Fitting a minibinder to a bacterial cupin domain

How can a small helical protein cover a surface that is part oily and part polar? The site on this bacterial cupin domain-containing protein mixes nonpolar strand residues and aromatic loop residues with glutamines, an aspartate and exposed backbone. A 79-residue minibinder must suit them all.

All effects described here are computed, by scoring the interface of predicted structures, and none is measured.

Target sequence: MEITRNGSQASQPGPADWFTGKTQIDPLFGPHEPARAAGARVTFEPGARTAWHTHPLGQTLIVTAGLGWVQIWGEPIEEIRTGDVVWFPPGVKHWHGAAPSEAMTHIAIQEALDGKVVEWLEHVTDEQYAK

Starting binder: RSLAERKSEEVAEELIEMFAEQFVEAHRAARAQGRDPDEAVAQLGRSHALISAFFGMTPEQVQEIHDRAYARYLRLLRQ

This is the structural model for those sequences.
Amino acid sequence: MEITRNGSQASQPGPADWFTGKTQIDPLFGPHEPARAAGARVTFEPGARTAWHTHPLGQTLIVTAGLGWVQIWGEPIEEIRTGDVVWFPPGVKHWHGAAPSEAMTHIAIQEALDGKVVEWLEHVTDEQYAK
Amino acid sequence: RSLAERKSEEVAEELIEMFAEQFVEAHRAARAQGRDPDEAVAQLGRSHALISAFFGMTPEQVQEIHDRAYARYLRLLRQ
């Protein structure tokens, strides 16, 4: 059994290469072989969001606070709230972040396939970040 | 050398500089607060590694960036 106490690991700002706006990343867990899942908590200030991206084995989000926005390429923006669970299938181009009016925090869980966990694409423009 | 290789090398150098500066800041903040600066820097380095891997860096990239950032941090402290 392994217990990582809340607050025992240092936080980092989200890199500007992969995020727009102010974010905070809290590591939660890495893979424990033969399991491959890793998890982090991400807090987005209002208006902050990821770049467009894909995951080779999909991504799960669990919203723990606030009001988020998510979008699959070519589909409308959807709102997500505390307690909501989002599944992005493998290879689906998407982004997620906070709404313009309210911060959002979610846990993200994802797995590597042959050493690749994510493919980062272009930033989400202000024009795209509009309902 | 390809454009992708040049861009990758440039990003690594920027991360090395940023992480080294963050190590210096964590060291000095810990001392100012009466905490162990070696522990503060070690915790920050573990956080760098977990987050970098979560966002797609290979284990080899993570280790190289850390080692070079740590060496630079030690040099910056001596200045």
């Amino acid at each position: 059994m392994e217990i990582t106490r809340n607050g025992s690991q240092a936080s980092q700002p989200g890199p500007a290469d992969w995020f727009t706006g102010k974010t905070q990343i809290d590591p939660l867990f890495g893979p424990h072989e033969p399991a491959r899942a890793a998890g982090a908590r991400v807090t987005f200030e209002p208006g902050a969001r990821t770049a467009w991206h894909t995951h080779p084995l999909g991504q799960t989000l669990i919203v723990t606070a606030g009001l988020g926005w998510v979008q699959i390429w070519g589909e409308p923006i959807e709102e997500i709230r505390t307690g909501d669970v989002v599944w992005f299938p493998p290879g689906v181009k998407h982004w997620h972040g906070a709404a313009p009016s309210e911060a959002m925090t979610h846990i993200a869980i994802q797995e590597a396939l042959d050493g690749k966990v994510v493919e980062w694409l272009e930033h989400v423009t202000d024009e795209q970040y509009a309902k | 050398r390809s454009l992708a290789e040049r861009k990758s090398e440039e990003v690594a150098e920027e991360l090395i500089e940023m992480f080294a500066e963050q190590f210096v800041e964590a060291h000095r903040a810990a001392r100012a607060q009466g905490r162990d600066p070696d522990e503060a820097v070690a915790q920050l380095g573990r956080s760098h590694a977990l987050i970098s891997a979560f966002f797609g860096m290979t284990p080899e990239q993570v280790q190289e960036i850390h080692d070079r950032a740590y060496a630079r941090y030690l040099r910056l402290l001596r200045q």

Each trial makes substitutions in the parent, the best binder so far.

Trial 1. On binder helix 2, L50 rests on target P27, F54 covers target A38, G39, A40, A108 and Q110, and F55 meets target W18, F19, I25 and W120. What does L50→P/F54→M/F55→Y do?

Result: The variant is far inferior by the score and has no reliable predicted placement. Proline may disrupt the helix, though its effect is not isolated.

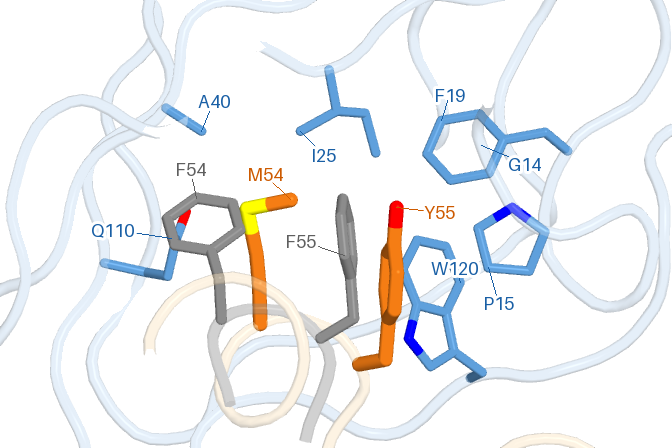
F55→Y/F54→M near target F19, I25, Q110 and W120, with old side chains gray, new ones orange and target residues blue. Here and below, any dashes link polar atoms that lie close in one sampled model; some don't hold up in repeat predictions, and the text doesn't count them.

Trial 2. Binder I51 lies against target Q12, I25 and P27, F54 covers the strands, and loop residue G56 grazes target V117 and V118. How does I51→E/F54→M/G56→V fare?

Result: It scores as far inferior, and its docking is uncertain. Placing a charge against nonpolar residues is one plausible cost.

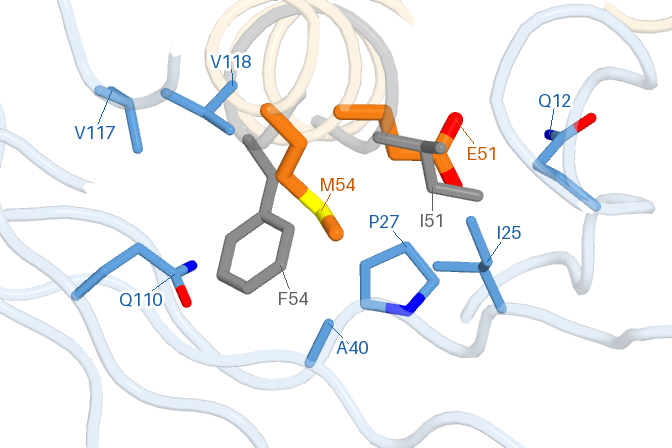
F54→M/I51→E beside target Q12, I25, P27 and Q110.

Trial 3. On binder helix 2, L44 skims target A10, while the F54 backbone hydrogen-bonds to target Q110. What follows from L44→I/F54→Q?

Result: By the score, the pair is inferior. I44 contacts target A10, and Q54 hydrogen-bonds to the backbone of target F29 and G39 but leaves A40, A108 and Q110. The new bonds may not repay that loss.

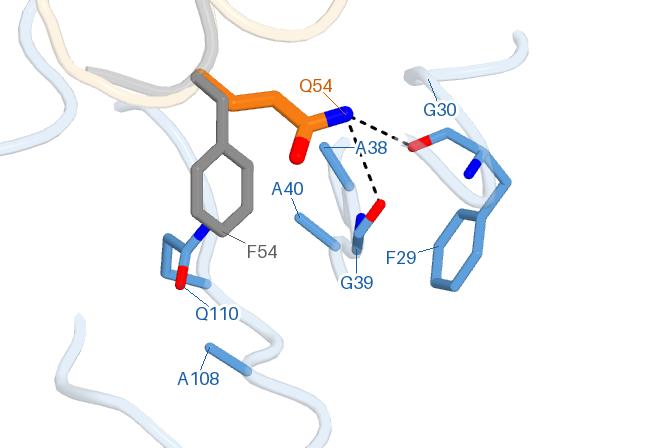
F54→Q with target F29, G39, A40 and Q110.

Trial 4. Binder I51 touches target I25 and P27, and F54 touches target A40 and A108. How does I51→L/F54→T compare?

Result: It is inferior to the parent, with no dependable pose. Threonine may be too short to replace the ring, although leucine could also contribute.

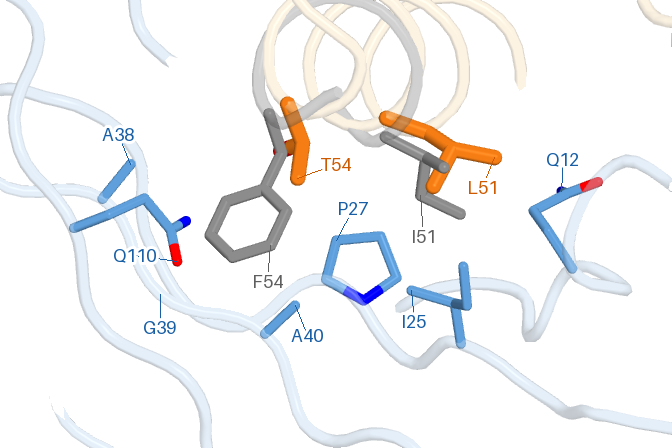
F54→T/I51→L near target I25, P27, A40 and Q110.

Trial 5. In the binder loop, G56 only brushes target V117 and V118. What does G56→M do alone?

Result: Methionine is inferior by the score. It lies against target K116, V117 and V118, and binder Q22 gains a hydrogen bond to target Q12, but the F55 backbone loses its bond to target W120. Glycine may permit the loop shape that this bond needs.

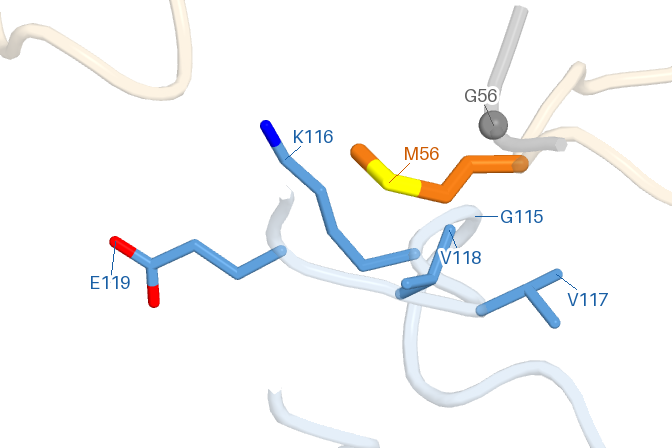
G56→M beside target K116, V117 and V118.

Trial 6. Binder S47, on helix 2, touches target A10 and hydrogen-bonds to its backbone, while F54 covers the patch around target A40. What comes of S47→L/F54→H?

Result: The design is far inferior and cannot be placed with confidence. Leucine lacks serine's hydroxyl and histidine is more polar than phenylalanine, so either could be responsible.

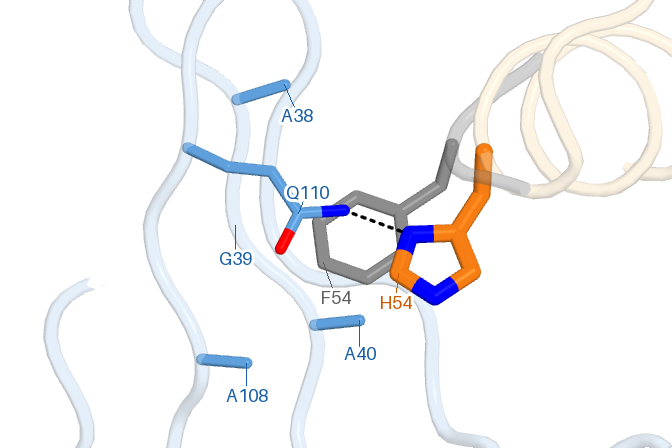
F54→H with target A38, A40, A108 and Q110.

Trial 7. Binder F54 sits on target A40 and A108, and F55 among target W18, F19, I25 and W120. Where does F54→Q/F55→V rank?

Result: It is about level with the parent, which stays. Q54 touches target A40 and hydrogen-bonds to target Q110 and the G39 backbone. V55 meets target P15 and W18 and keeps the W120 bond, while binder Q22 bonds to target Q12. These polar contacts, including the Q110 bond missing in trial 3, may offset the lost rings.

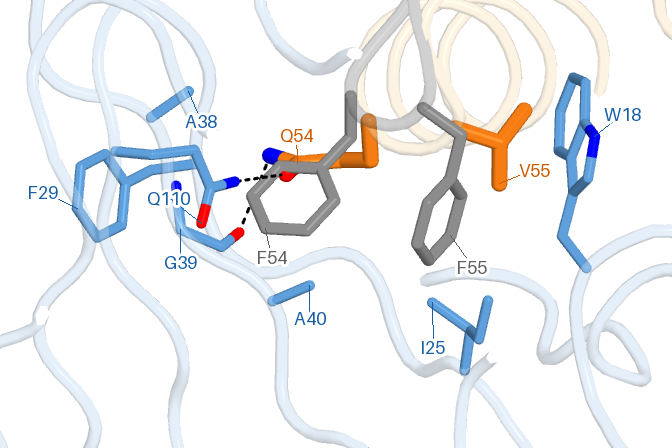
F54→Q/F55→V near target W18, G39, A40 and Q110.

Trial 8. On binder helix 2, Q43 scarcely reaches target S8, and A53 just grazes target V117. What is the effect of Q43→V/A53→L?

Result: The score is about unchanged, and the parent is kept. V43 finds no lasting partner and L53 still only grazes target V117, so the added nonpolar surface probably goes unused.

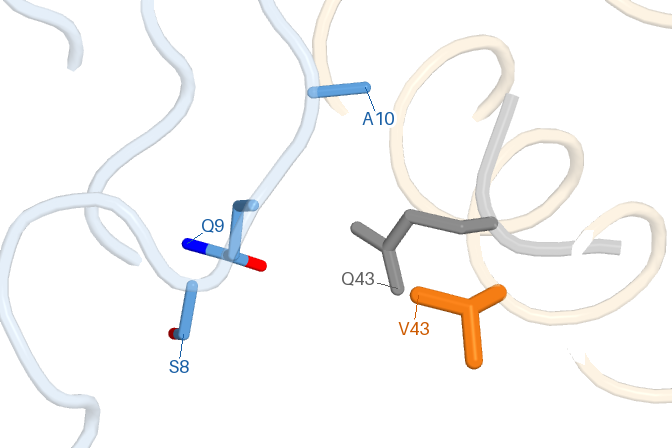
Q43→V near target S8, Q9 and A10.

Trial 9. Binder F55 nestles against target W18, F19, I25 and W120. How does F55→K perform?

Result: Lysine is far inferior by the score, and no trustworthy pose emerges. The likely cost is stripping water from a charged group in a hydrophobic pocket.

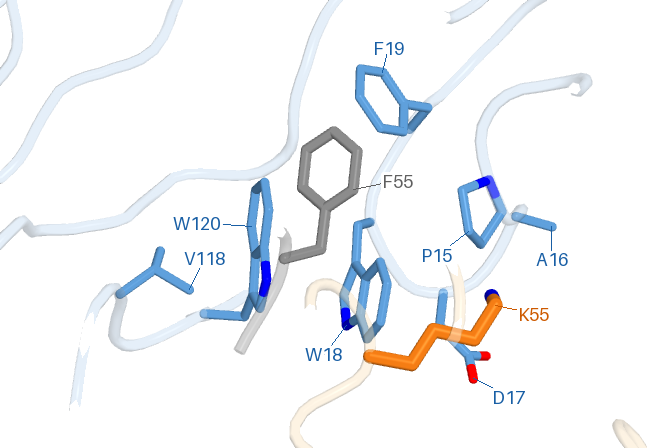
F55→K laid onto the parent's pose, near target W18, F19 and W120.

Trial 10. On binder helix 2, H48 lightly touches target Q12 and L50 rests on target P27. What happens with H48→Y/L50→Y?

Result: The variant roughly ties and is not carried forward. Y48 presses on target Q12, while Y50 covers target P27, F29 and G30 and hydrogen-bonds to the F29 and G39 backbone. The added contacts do not explain the tie.

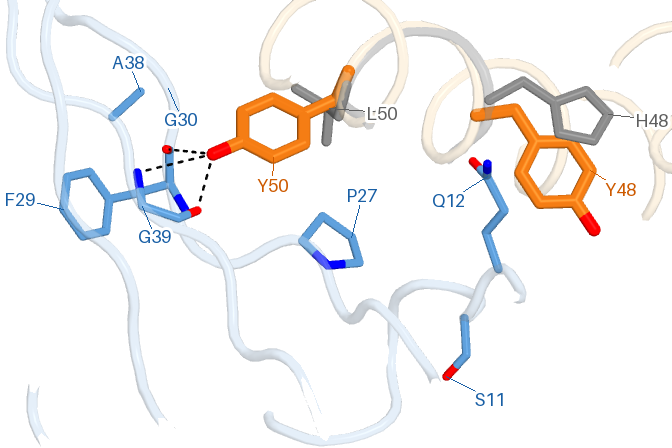
L50→Y/H48→Y with target Q12, P27, F29 and G39.

Trial 11. Binder M18, on helix 1, has no consistent target contact, and F54 spans the strands from target A38 to Q110. What does M18→Q/F54→Y yield?

Result: Far superior by the score, it becomes the parent. Q18 hydrogen-bonds to target Q12, as does binder Q22, and binder L15 and F55 close in on the same residue. Y54 contacts target I25, A40 and Q110. The network around Q12 plausibly helps, but this trial cannot divide the credit.

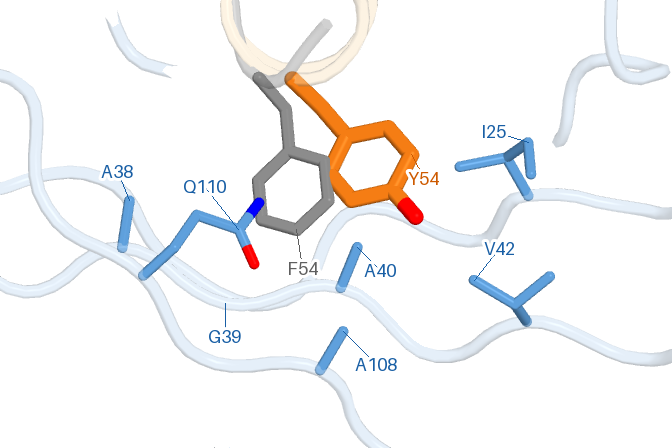
F54→Y among target I25, A40, V42 and Q110.

Trial 12. Binder Y54 now lies on target I25, A40 and Q110. How does Y54→S fare?

Result: The score rates serine inferior. It hardly reaches target I25, and binder F55 loses contact with target G14. So small a side chain probably leaves the strand surface uncovered.

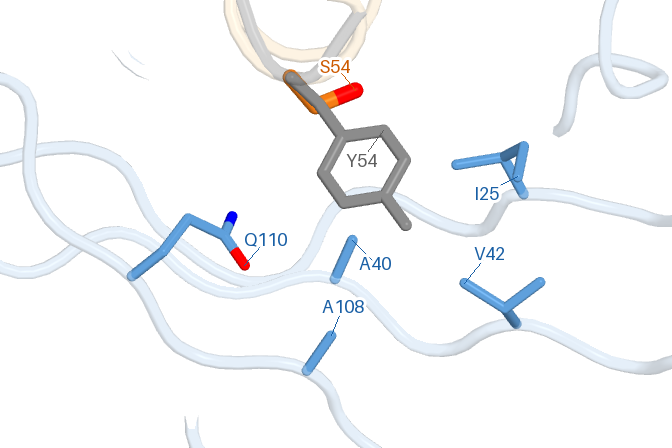
Y54→S near target I25, A40 and Q110.

Trial 13. Binder E10, on helix 1, sits close to target D17, which is also acidic. What does E10→R do?

Result: Arginine is superior by the score and is carried forward. R10 forms a salt bridge with target D17, so this single substitution most likely works by turning repulsion into attraction.

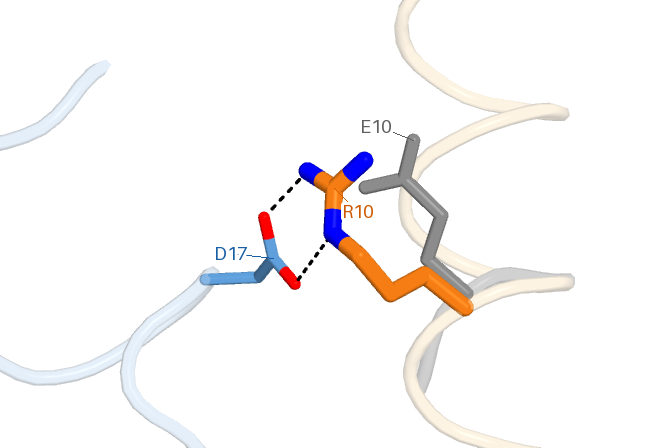
E10→R beside target D17.

Trial 14. On binder helix 1, S8 touches target W18 and L15 touches target Q12. Binder F55 contacts target Q12, G14, P15, W18, F19 and I25. How does S8→K/L15→F/F55→L compare?

Result: The combination is superior and becomes the parent. K8 stays on target W18, F15 spans target Q12 and P15, and L55 holds the pocket and the bond to target W120. Elsewhere, binder F19 reaches target Q12 and binder Q43 bonds to the target S8 backbone, though some contacts lapse, including binder S47's bond to target Q9. A closer overall fit may be responsible, with no substitution singled out.

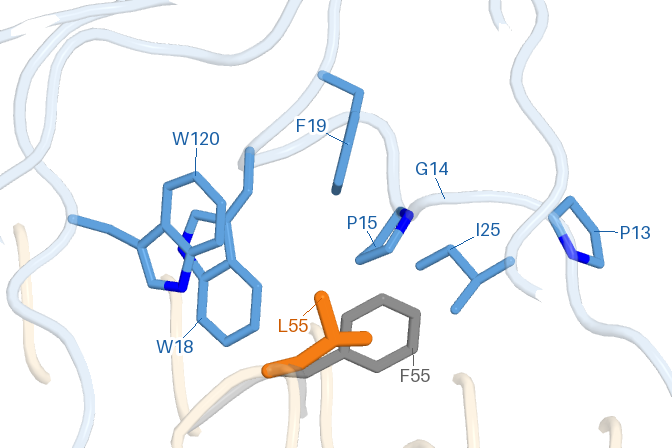
F55→L among target P15, W18, F19, I25 and W120.

Trial 15. Binder F15 meets target Q12 and P15, I51 meets target Q12 and P27, and Y54 covers target I25, A40, V42, A108 and Q110. What follows from F15→L/I51→F/Y54→F?

Result: The variant scores about the same, so the parent remains. L15 has no stable contact, F51 touches target Q12 and I25, and F54 shifts toward target A38 and G39. Gains and losses may cancel.

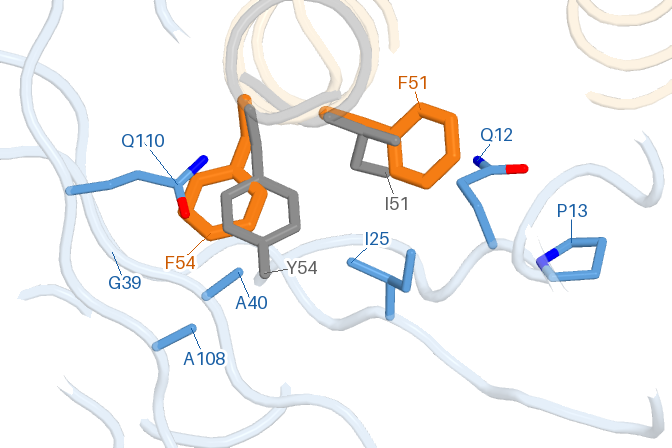
Y54→F/I51→F with target Q12, I25, A40 and Q110.

Trial 16. Binder S47 bonds to the target A10 backbone, L55 occupies the pocket by target W18 and F19, and G56 skims target V117 and V118. Where does S47→L/L55→R/G56→W rank?

Result: It is far inferior by the score, with its placement unresolved. A lost hydrogen bond, a buried charge and a crowded loop are all possible causes.

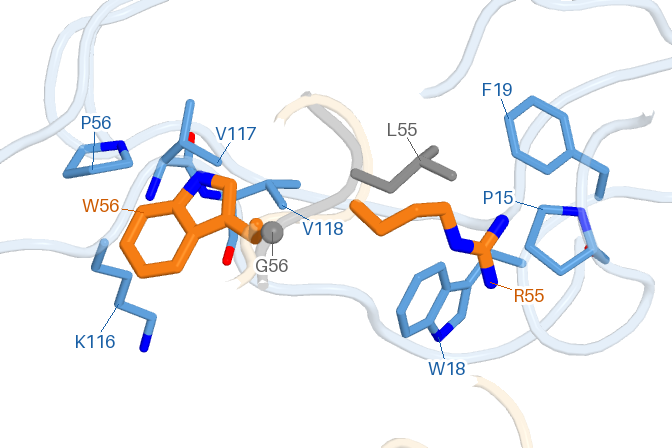
L55→R/G56→W laid onto the parent's pose, near target W18, F19, V117 and V118.

Trial 17. Binder V11, on helix 1, contacts target P15, D17 and W18, and L55 contacts target P15, W18, F19 and I25. What comes of V11→N/L55→V?

Result: This pair scores as inferior. N11 hydrogen-bonds to target D17 and keeps W18 but leaves P15, while V55 falls short of target F19 and I25. Thinner packing is a likely cause, though valine is tolerated in the different setting of trial 7.

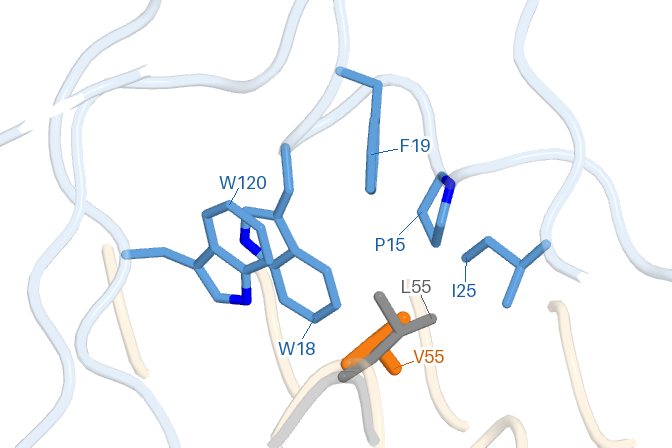
L55→V near target P15, W18, F19 and I25.

Trial 18. Binder Y54 covers target I25, A40, V42, A108 and Q110. What does Y54→F do alone?

Result: The two are about equal by the score, and tyrosine stays. F54 trades target I25 and V42 for A38 and G39 and keeps the backbone bond to Q110. Binder F15 and Q18 lose their contacts with target Q12, so neither these nor the hydroxyl seem indispensable in this parent.

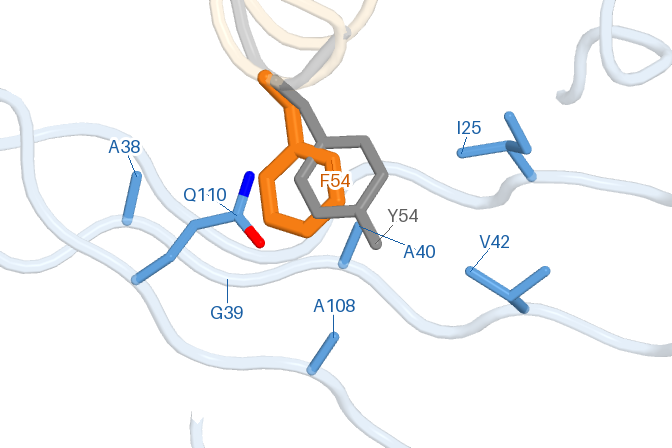
Y54→F among target I25, A38, A40, V42 and Q110.

The best design overall comes from trial 14 and carries S8→K/E10→R/L15→F/M18→Q/F54→Y/F55→L. It is far superior to the start by the score, and its interface is predicted with confidence.

Final binder: RSLAERKKERVAEEFIEQFAEQFVEAHRAARAQGRDPDEAVAQLGRSHALISAYLGMTPEQVQEIHDRAYARYLRLLRQ

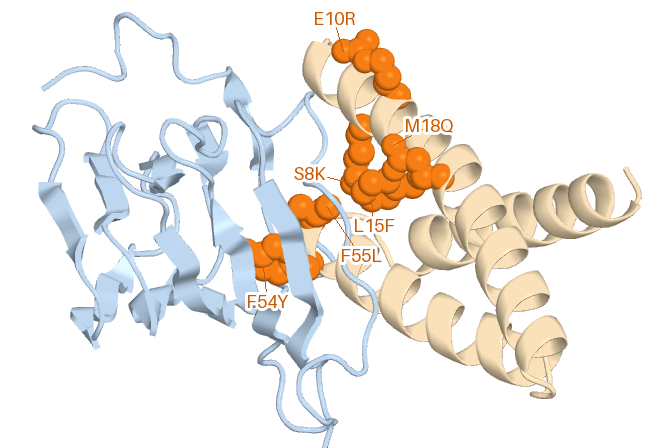
The final complex, with the target pale blue, the binder pale orange and side chains that differ from the start as orange spheres.

The predictions favor a hydrophobic center on binder helix 2. L50 and I51 cover target P27, tyrosine or phenylalanine at 54 lies over target A40 and A108, and leucine or phenylalanine at 55 sits against target W18, F19 and I25. Hydrogen bonds run from the backbone at 54 and 55 to target Q110 and W120, and from binder S47 to target A10. On helix 1, they favor arginine at 10 opposite target D17, nonpolar residues at 11 and 15 near target P15, and glutamines at 18 and 22 around target Q12, although only the arginine is tested alone.

They disfavor a positive charge at binder position 55, a small polar residue at 54 and bulk in place of G56. Proline at 50, glutamate at 51 and leucine at 47 are also suspect, but appear only in combinations. Extra contacts alone do not ensure stronger predicted binding.